# Antibody design against a nucleotidyltransferase domain-containing protein

The target is a nucleotidyltransferase domain-containing protein from the Bacillus cereus group.

Target sequence: MNEKAQKELHTLVKQITNTNQEVVKVILFGSYAYGSPNEDSDFDLCVLVNDTVENVREIRKQIHLSVYEIMETPIDLMVYQVSKFKARASNVVTLEYKIDKEGVVLHGEQ

Starting antibody, with heavy (HC) and light (LC) variable domains each numbered sequentially: VH: EVQLVESGGGLIQPGGSLRLSCAASGLTVSSYFMHWVRQAPGKGLEWVSVLRSSGVIRYADSVKGRFTISRNNSKNTLYLQMNSLRAEDTAIYYCARFRVRGDNSWGQGTLVTVSS VL: DIQMTQSPSSVSASVGDRVTITCRASQGTSDLLAWYQQKPGKAPQLLIYAVDSLESGVPPRFSGSGSGTDFTLTITSLQPEDFASYYCQQYDKRHRVTFGGGTKVEIK

Modelled complex:
């Protein structure tokens, strides 16, 4: 992953975590994490939030709004409560399993 | 108070060129995503182009290769250079700043008529 | 591009009526969808952003709902000032904005 993309991701993750206190972990997946990204590739971000969050769709919306005007590379957001992500990631055929095993942790404990 | 004032519209023949301007006050055009949106007479809204604060540009497929969006930061002005104009480009052209939260800002529009 | 199919194209209604307008996206969206009101000779005015968030100063009789590909604007008690055209707009993070074809709400 090139230096420009690394700087952009750092800025995005700081904005996400500074404006959304329920965020526990941010994981990069997809082409920027383990593939071959091109000029048209999105940043694929998996965001884990506290299990106390009741409305994941609303948190996803707030994250999008917080970064929309600063992002250059478009982002695809997947947002989960921690426990629900872990449940999905326990099945080896899921995308969540691959994210958990091969994703790049940008924020939070591994 | 934000004001966006479009100018440069008029009557032009097919194949001609025209440059639209959007003078801004109350906002700095280089700090926001600035858009052109058009509306043909009696028709709906059609997005045309965006110039992002970073300088990244996107166009609708219908105008790609013919239209160029730009800005002059010292004049705080957004531009749309329109080349190879066609009858279907006839529309009121609006410049706009979309705030994803809060007030949007739109100009009052400038009419471009492409007719032989 | 994501195409937005808006329906109906027009509706005749009376003051006090409930009006429902729908938009369908040709492919899944990230729920970055807005609704605009436009009166003749005027620029569009934002009503709702991000599917269901009311713009400041917009009366609560306006509401939005939906997700993915299907979205709805509802006016629960139509007022005389609501006779206008309405447009949905998707503003996906790829920055290729598209509008629906519009709905004209007319007095019956």
């Amino acid at each position: 992953m090139n230096e420009k993309a690394q700087k952009e991701l750092h800025t995005l993750v700081k904005q996400i975590t500074n404006t959304n206190q329920e965020v526990v972990k941010v994981i990069l997946f997809g082409s920027y994490a383990y593939g071959s990204p091109n000029e048209d590739s999105d940043f694929d971000l998996c965001v884990l939030v506290n299990d106390t969050v009741e409305n994941v769709r609303e948190i996803r919306k707030q994250i999008h709004l917080s970064v929309y005007e600063i992002m250059e590379t478009p982002i695809d957001l997947m947002v989960y409560q921690v426990s629900k992500f872990k449940a999905r990631a326990s099945n080896v055929v899921t995308l969540e399993y691959k994210i958990d095993k091969e994703g790049v942790v940008l924020h939070g404990e591994q | 108070e934000v004001q966006l004032v479009e100018s440069g519209g008029g009557l032009i023949q097919p194949g001609g060129s025209l440059r639209l301007s959007c003078a801004a006050s109350g906002l700095t055009v280089s700090s926001y995503f600035m858009h052109w949106v058009r509306q043909a007479p009696g028709k709906g809204l059609e997005w045309v182009s965006v110039l992002r604060s970073s300088g990244v540009i996107r166009y609708a497929d219908s105008v790609k290769g013919r239209f160029t969006i730009s800005r002059n930061n010292s004049k705080n002005t957004l531009y749309l250079q329109m080349n190879s104009l066609r009858a279907e480009d006839t529309a009121i052209y609006y410049c706009a700043r979309f705030r994803v939260r809060g007030d949007n800002s739109w100009g009052q529009g400038t009419l471009v008529t492409v007719s032989s | 591009d994501i195409q937005m199919t808006q329906s109906p194209s027009s509706v005749s209604a009376s003051v006090g009526d409930r009006v429902t307008i729908t938009c369908r996206a040709s492919q899944g969206t990230s729920d970055l969808l807005a609704w605009y009101q436009q009166k003749p000779g005027k620029a569009p005015q934002l009503l709702i952003y991000a599917v269901d968030s009311l713009e400041s100063g917009v009366p609560p009789r306006f509401s939005g709902s939906g997700s993915g590909t299907d979205f709805t604007l509802t006016i629960t008690s139509l007022q005389p000032e609501d006779f206008a055209s309405y447009y949905c707009q998707q503003y996906d993070k790829r920055h290729r904005v598209t509008f629906g074809g519009g709905t004209k709400v007319e007095i019956k």

Nothing here is measured: all structures and effects on binding are computed.

## Step 1

Problem: How does the starting design, our first baseline, respond to HC V100I in CDR-H3, LC D31S in CDR-L1 and LC D52S in CDR-L2?

Solution: Predicted affinity falls sharply, and the baseline stays. In the starting design, HC Val100 packs against target Leu65 and Tyr68, while LC Asp31 and LC Asp52 form salt bridges with target Arg57 and Lys61. Serine cannot supply those charges, but the variant has no reliable pose, so the cause is uncertain.

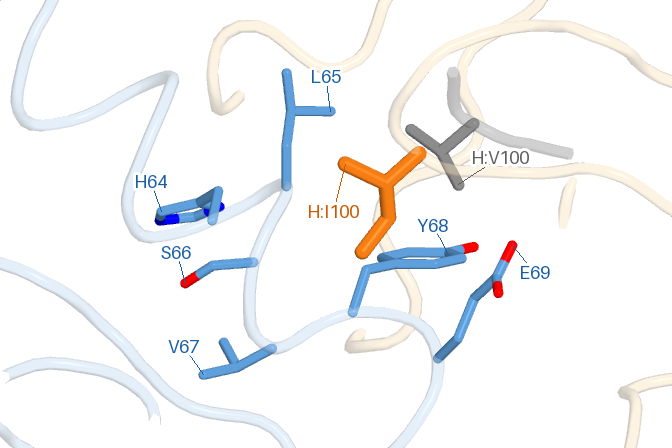
HC V100I, laid onto the earlier pose near target Leu65, Tyr68 and Glu69, with the old side chain gray, the new one orange and the target blue. Only one of the repeated predictions is pictured each time, with dashes for its possible hydrogen bonds; only those that persist from model to model count as bonds in the text.

## Step 2

Problem: What follows from HC Y32N in CDR-H1 together with HC R99L in CDR-H3?

Solution: The variant comes out far ahead in the prediction and becomes the baseline. HC Leu99 packs against target Glu69, replacing the arginine's salt bridge, while HC position 32 makes no steady contact either way. LC Arg94 gains packing on target Asp42, and HC Ser54 loses a hydrogen bond to target Glu72. Nonpolar packing may suit this spot better than a charge pair, though neither change is tested alone.

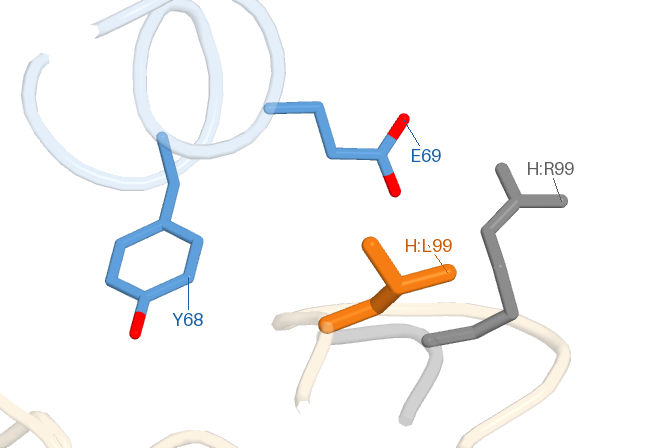
HC R99L beside target Tyr68 and Glu69.

## Step 3

Problem: Two threonines enter, through HC S53T in CDR-H2 and LC V51T in CDR-L2. What happens?

Solution: This design is predicted to bind more weakly, so the baseline stays. HC Thr53 hydrogen-bonds to target Glu72, which the serine only grazes, and LC position 51 remains without steady contact. The pose shifts, adding other hydrogen bonds but costing the LC Asp52 salt bridge to target Lys61 and LC Tyr91's packing on target Tyr68. Those losses may outweigh the gains.

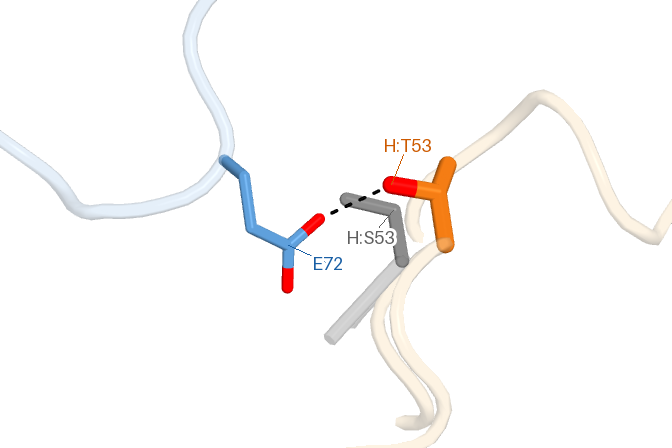
HC S53T beside target Glu72.

## Step 4

Problem: How does HC L99P in CDR-H3 fare alongside LC D31E in CDR-L1?

Solution: The pair scores below the baseline and is dropped. HC Pro99 gives up the leucine's packing on target Glu69, and HC Val100 loses target Leu65. The longer LC Glu31 moves its salt bridge from target Arg57 to Arg60 and also reaches Lys61 and His64. Proline's rigid ring may distort CDR-H3 enough to offset these new contacts.

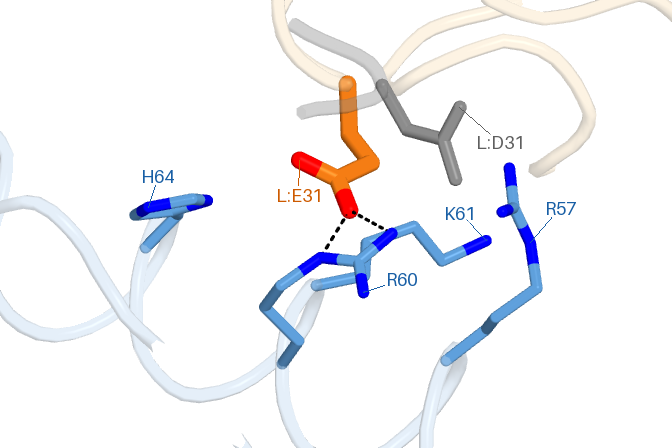
LC D31E with target Arg57, Arg60, Lys61 and His64.

## Step 5

Problem: What is the combined effect of HC G55T in CDR-H2, HC R101Q in CDR-H3 and LC Y91H in CDR-L3?

Solution: Predicted affinity rises, and all three join the baseline. HC Thr55 hydrogen-bonds to target Glu72, where glycine has no steady contact. HC Gln101 packs on target Leu65 and bonds to its backbone, whereas arginine only brushes it. LC His91 keeps the tyrosine's packing on target Tyr68 but loses its backbone hydrogen bond. The pose also shifts, bringing HC Phe33 and the HC Val100 backbone against target Glu69, so no single change can claim the gain.

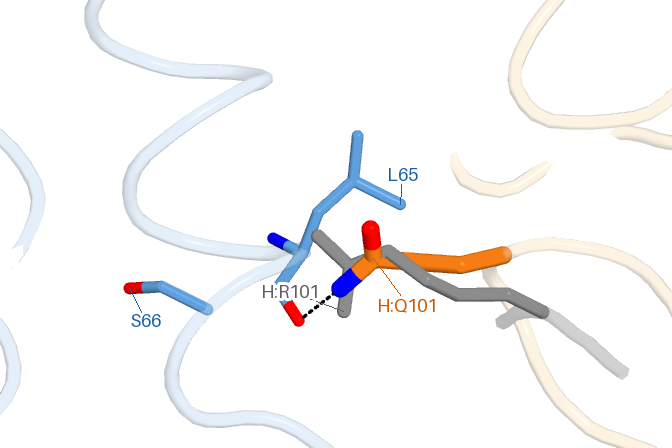
HC R101Q beside target Leu65 and Ser66.

## Step 6

Problem: What does HC V100L in CDR-H3 do on its own?

Solution: It falls far behind in the prediction and is discarded. HC Val100 packs on target Leu65 and Tyr68 and makes a backbone hydrogen bond to Glu69; leucine retains only the Tyr68 contact. Neighboring HC Gln101 also loses its bond to the target Leu65 backbone. The site seems sized for valine, which would also fit the isoleucine result in step 1.

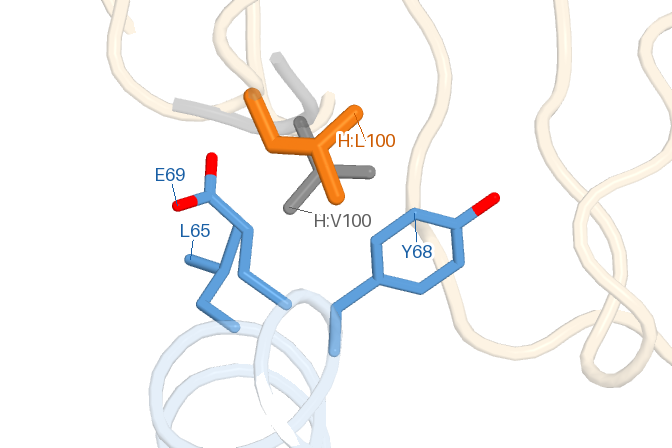
HC V100L with target Leu65, Tyr68 and Glu69.

## Step 7

Problem: How does the single change LC S30L in CDR-L1 compare with the baseline?

Solution: It is predicted to bind more tightly and is carried forward. LC Ser30 packs only on target His64, while leucine reaches both His64 and Tyr68. A larger nonpolar side chain covering both rings is the likely source of the gain.

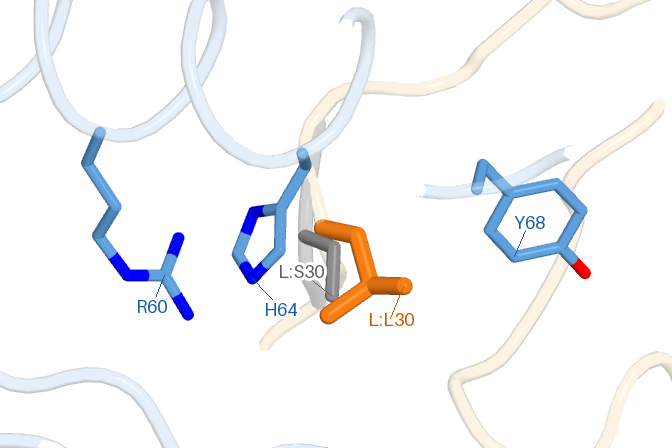
LC S30L with target Arg60, His64 and Tyr68.

## Step 8

Problem: What happens with LC L30F in CDR-L1 and LC D92L in CDR-L3?

Solution: Predicted affinity falls, and neither is kept. LC Phe30 retains the packing on target His64 and Tyr68, adding Met71 and a backbone hydrogen bond to His64. LC Leu92 preserves the aspartate's backbone bond to target Tyr68. However, HC Ser53, Leu99 and Gln101 lose contacts with target Glu72, Glu69 and Leu65, respectively. Extra light-chain bulk may unsettle the heavy chain's fit.

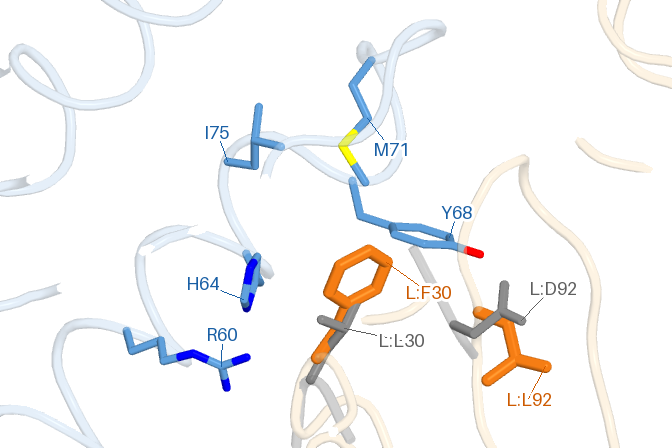
LC L30F and LC D92L with target Arg60, His64, Tyr68, Met71 and Ile75.

## Step 9

Problem: Where do HC V100M in CDR-H3 and LC D92W in CDR-L3 leave the design?

Solution: It scores far below the baseline, which stands. HC Met100 holds on to target Tyr68 but loses the valine's contacts with Leu65 and Glu69. LC Trp92 makes no steady contact, giving up the backbone bond to target Tyr68. Either could be responsible, though methionine echoes leucine's poor fit at HC position 100.

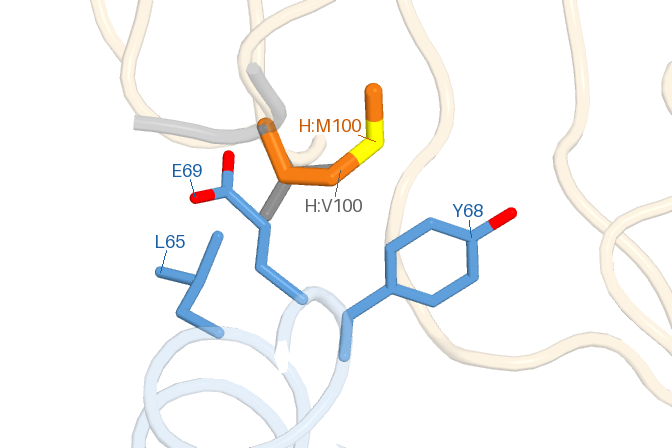
HC V100M with target Leu65, Tyr68 and Glu69.

## Step 10

Problem: What is the effect of HC Q101H in CDR-H3?

Solution: Predicted affinity is about unchanged, and glutamine stays. HC His101 only skims target Glu69, losing both the packing on Leu65 and the bond to its backbone. Those contacts therefore appear dispensable, a reason not to credit them with the gain in step 5.

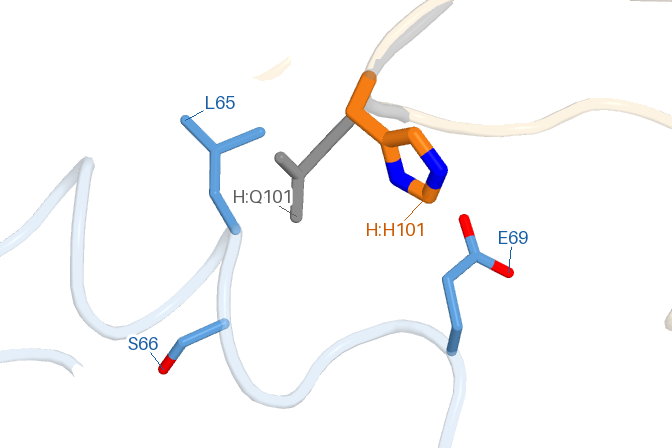
HC Q101H with target Leu65, Ser66 and Glu69.

## Step 11

Problem: How does the design respond to HC F33M in CDR-H1, LC D31Q in CDR-L1 and LC H95V in CDR-L3?

Solution: It comes out behind in the prediction, leaving the baseline in place. HC Met33 keeps the packing on target Glu69 and adds Tyr68, and LC Gln31 rests on target Lys61 as the aspartate does. LC His95 packs on and hydrogen-bonds to both target Tyr68 and the Met71 segment, but valine keeps only the Tyr68 packing. Losing that polar ring is a plausible cause.

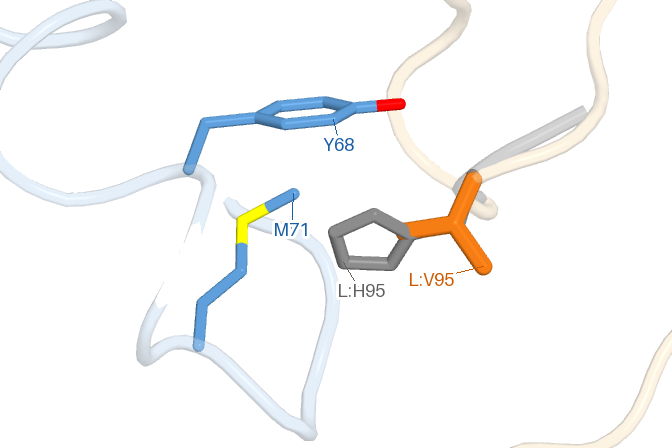
LC H95V beside target Tyr68 and Met71.

## Step 12

Problem: What results from pairing LC A50E in CDR-L2 with LC K93H in CDR-L3?

Solution: The variant is predicted to bind much more weakly and is set aside. LC Glu50 still packs on target Leu65 but loses the alanine's backbone bond to Lys61, and LC Asp52 loses its salt bridge there as LC Asp31 gains one. LC His93 keeps target Pro74 but trades the lysine's salt bridges to Asp42 and Asp76 for a hydrogen bond to Asp42. Mostly neutral histidine is probably a poor substitute beside these acids.

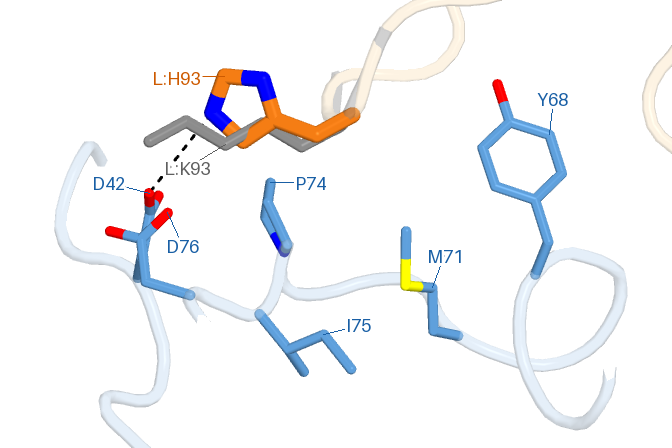
LC K93H with target Asp42, Tyr68, Met71, Pro74, Ile75 and Asp76.

## Step 13

Problem: What do HC V56M in CDR-H2, LC L32A in CDR-L1 and LC D92E in CDR-L3 do together?

Solution: Predicted affinity falls steeply, so none is kept. HC Met56 hardly meets target Glu72, on which the valine packs. LC Ala32 retains target Tyr68 but no longer reaches Leu65, and LC Glu92 leaves Tyr68 to bond with His64. The pose shifts and further heavy-chain contacts disappear, suggesting a broadly loosened fit.

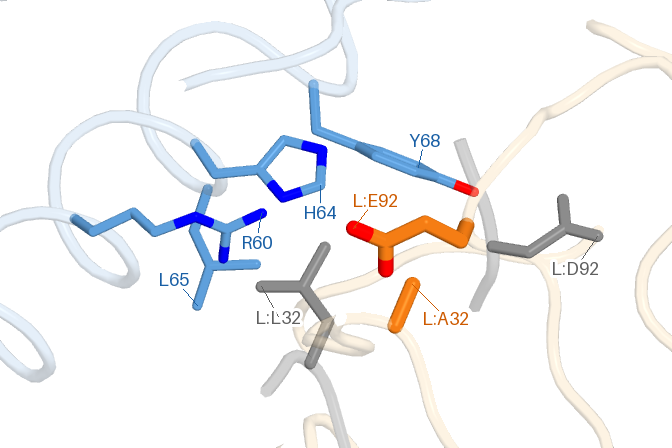
LC L32A and LC D92E with target Arg60, His64, Leu65 and Tyr68.

## Step 14

Problem: How does LC V51Y in CDR-L2 fare alone?

Solution: It scores about level with the baseline, and valine stays. LC Tyr51 packs on target Lys61, which the valine scarcely reaches, and other light-chain residues gain contacts with target Arg57, Lys61 and His64. The contacts do not explain why these additions bring no benefit.

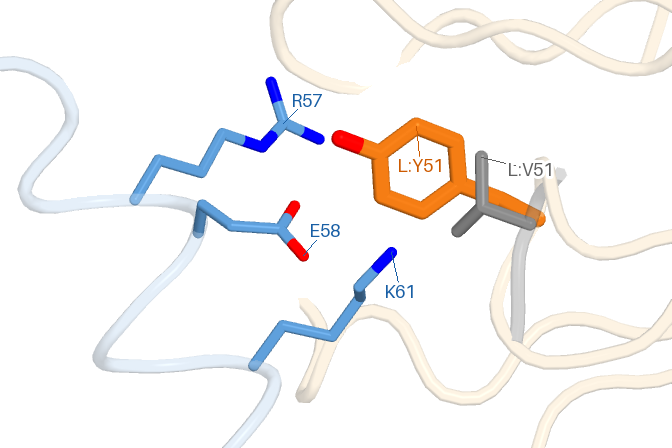
LC V51Y with target Arg57, Glu58 and Lys61.

## Step 15

Problem: What happens when HC Q101I in CDR-H3 accompanies LC K93Y in CDR-L3?

Solution: The prediction puts this pair behind, and the baseline holds. HC Ile101 loses the glutamine's hold on target Leu65. LC Tyr93 forfeits both salt bridges to target Asp42 and Asp76 and only grazes Pro74. Since step 10 tolerates losing the Leu65 contacts, the missing positive charge is the likelier cause.

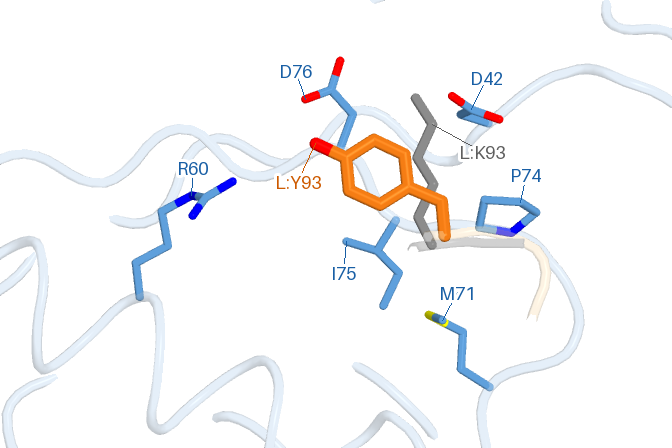
LC K93Y with target Asp42, Arg60, Met71, Pro74, Ile75 and Asp76.

## Step 16

Problem: What is the outcome of HC T55Y in CDR-H2, LC L30S in CDR-L1 and LC A50I in CDR-L2?

Solution: The trio scores far below the baseline and is dropped. HC Tyr55 replaces a hydrogen bond to target Glu72 with packing on Glu72 and Lys4. LC Ser30 loses target Tyr68 and nearly loses His64, undoing step 7. LC Ile50 packs on target Lys61 and Leu65 without the alanine's backbone bond, while HC Val100 and LC Leu32 both lose Leu65, possibly through crowding.

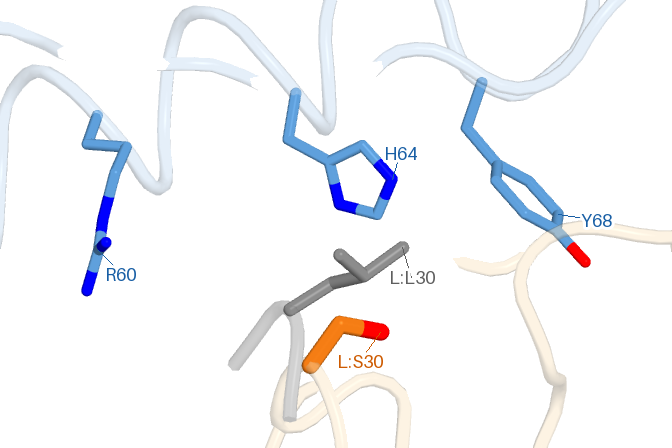
LC L30S with target Arg60, His64 and Tyr68.

## Step 17

Problem: How do HC F33I in CDR-H1, LC L30H in CDR-L1 and LC D52F in CDR-L2 affect the design?

Solution: Much weaker binding is predicted, and the baseline remains. HC Ile33 preserves the packing on target Glu69, but LC His30 keeps only target His64 and loses Tyr68. Uncharged LC Phe52 cannot form the aspartate's salt bridge to target Lys61. The two light-chain losses probably matter most, though their shares are unknown.

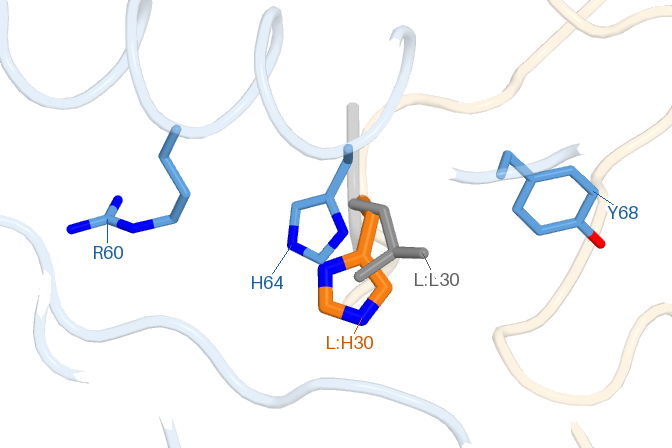
LC L30H with target Arg60, His64 and Tyr68.

## What the target wants

The best design is the one from step 7, carrying HC Y32N, G55T, R99L and R101Q with LC S30L and Y91H. It comes out far ahead of the start in the prediction, with a confidently modelled interface.

Final sequence: VH: EVQLVESGGGLIQPGGSLRLSCAASGLTVSSNFMHWVRQAPGKGLEWVSVLRSSTVIRYADSVKGRFTISRNNSKNTLYLQMNSLRAEDTAIYYCARFLVQGDNSWGQGTLVTVSS VL: DIQMTQSPSSVSASVGDRVTITCRASQGTLDLLAWYQQKPGKAPQLLIYAVDSLESGVPPRFSGSGSGTDFTLTITSLQPEDFASYYCQQHDKRHRVTFGGGTKVEIK

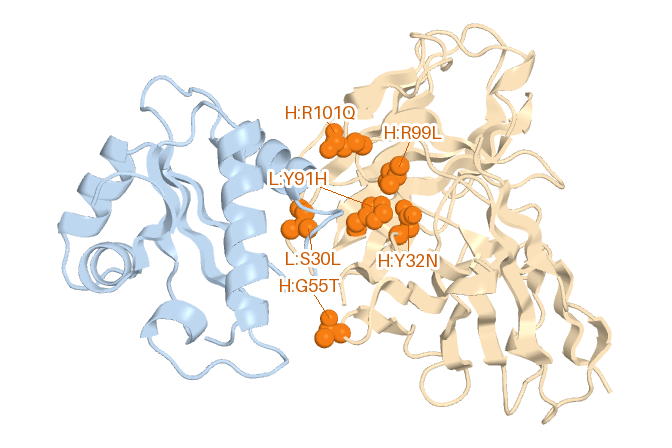
The final complex, with the target pale blue, the antibody pale orange and side chains that differ from the start as orange spheres.

The predictions favor close nonpolar packing on target His64, Leu65, Tyr68 and Glu69, at the end of a helix and the loop beyond it. Single changes support valine at HC 100 and leucine at LC 30. Grouped changes suggest leucine at HC 99 and LC 32, small alanine at LC 50, and histidine's hydrogen-bonding ring at LC 95.

Around this core, they favor complementary polar groups: LC Lys93 for target Asp42 and Asp76, LC Asp52 for target Lys61, and small hydroxyl side chains at HC 53 and 55 for target Glu72. HC 101 accepts glutamine or histidine, and LC 51 valine or tyrosine.

They argue against enlarging HC Val100 and, less directly, against removing the charges at LC 52 and 93 or adding contacts at one edge at the expense of the central packing.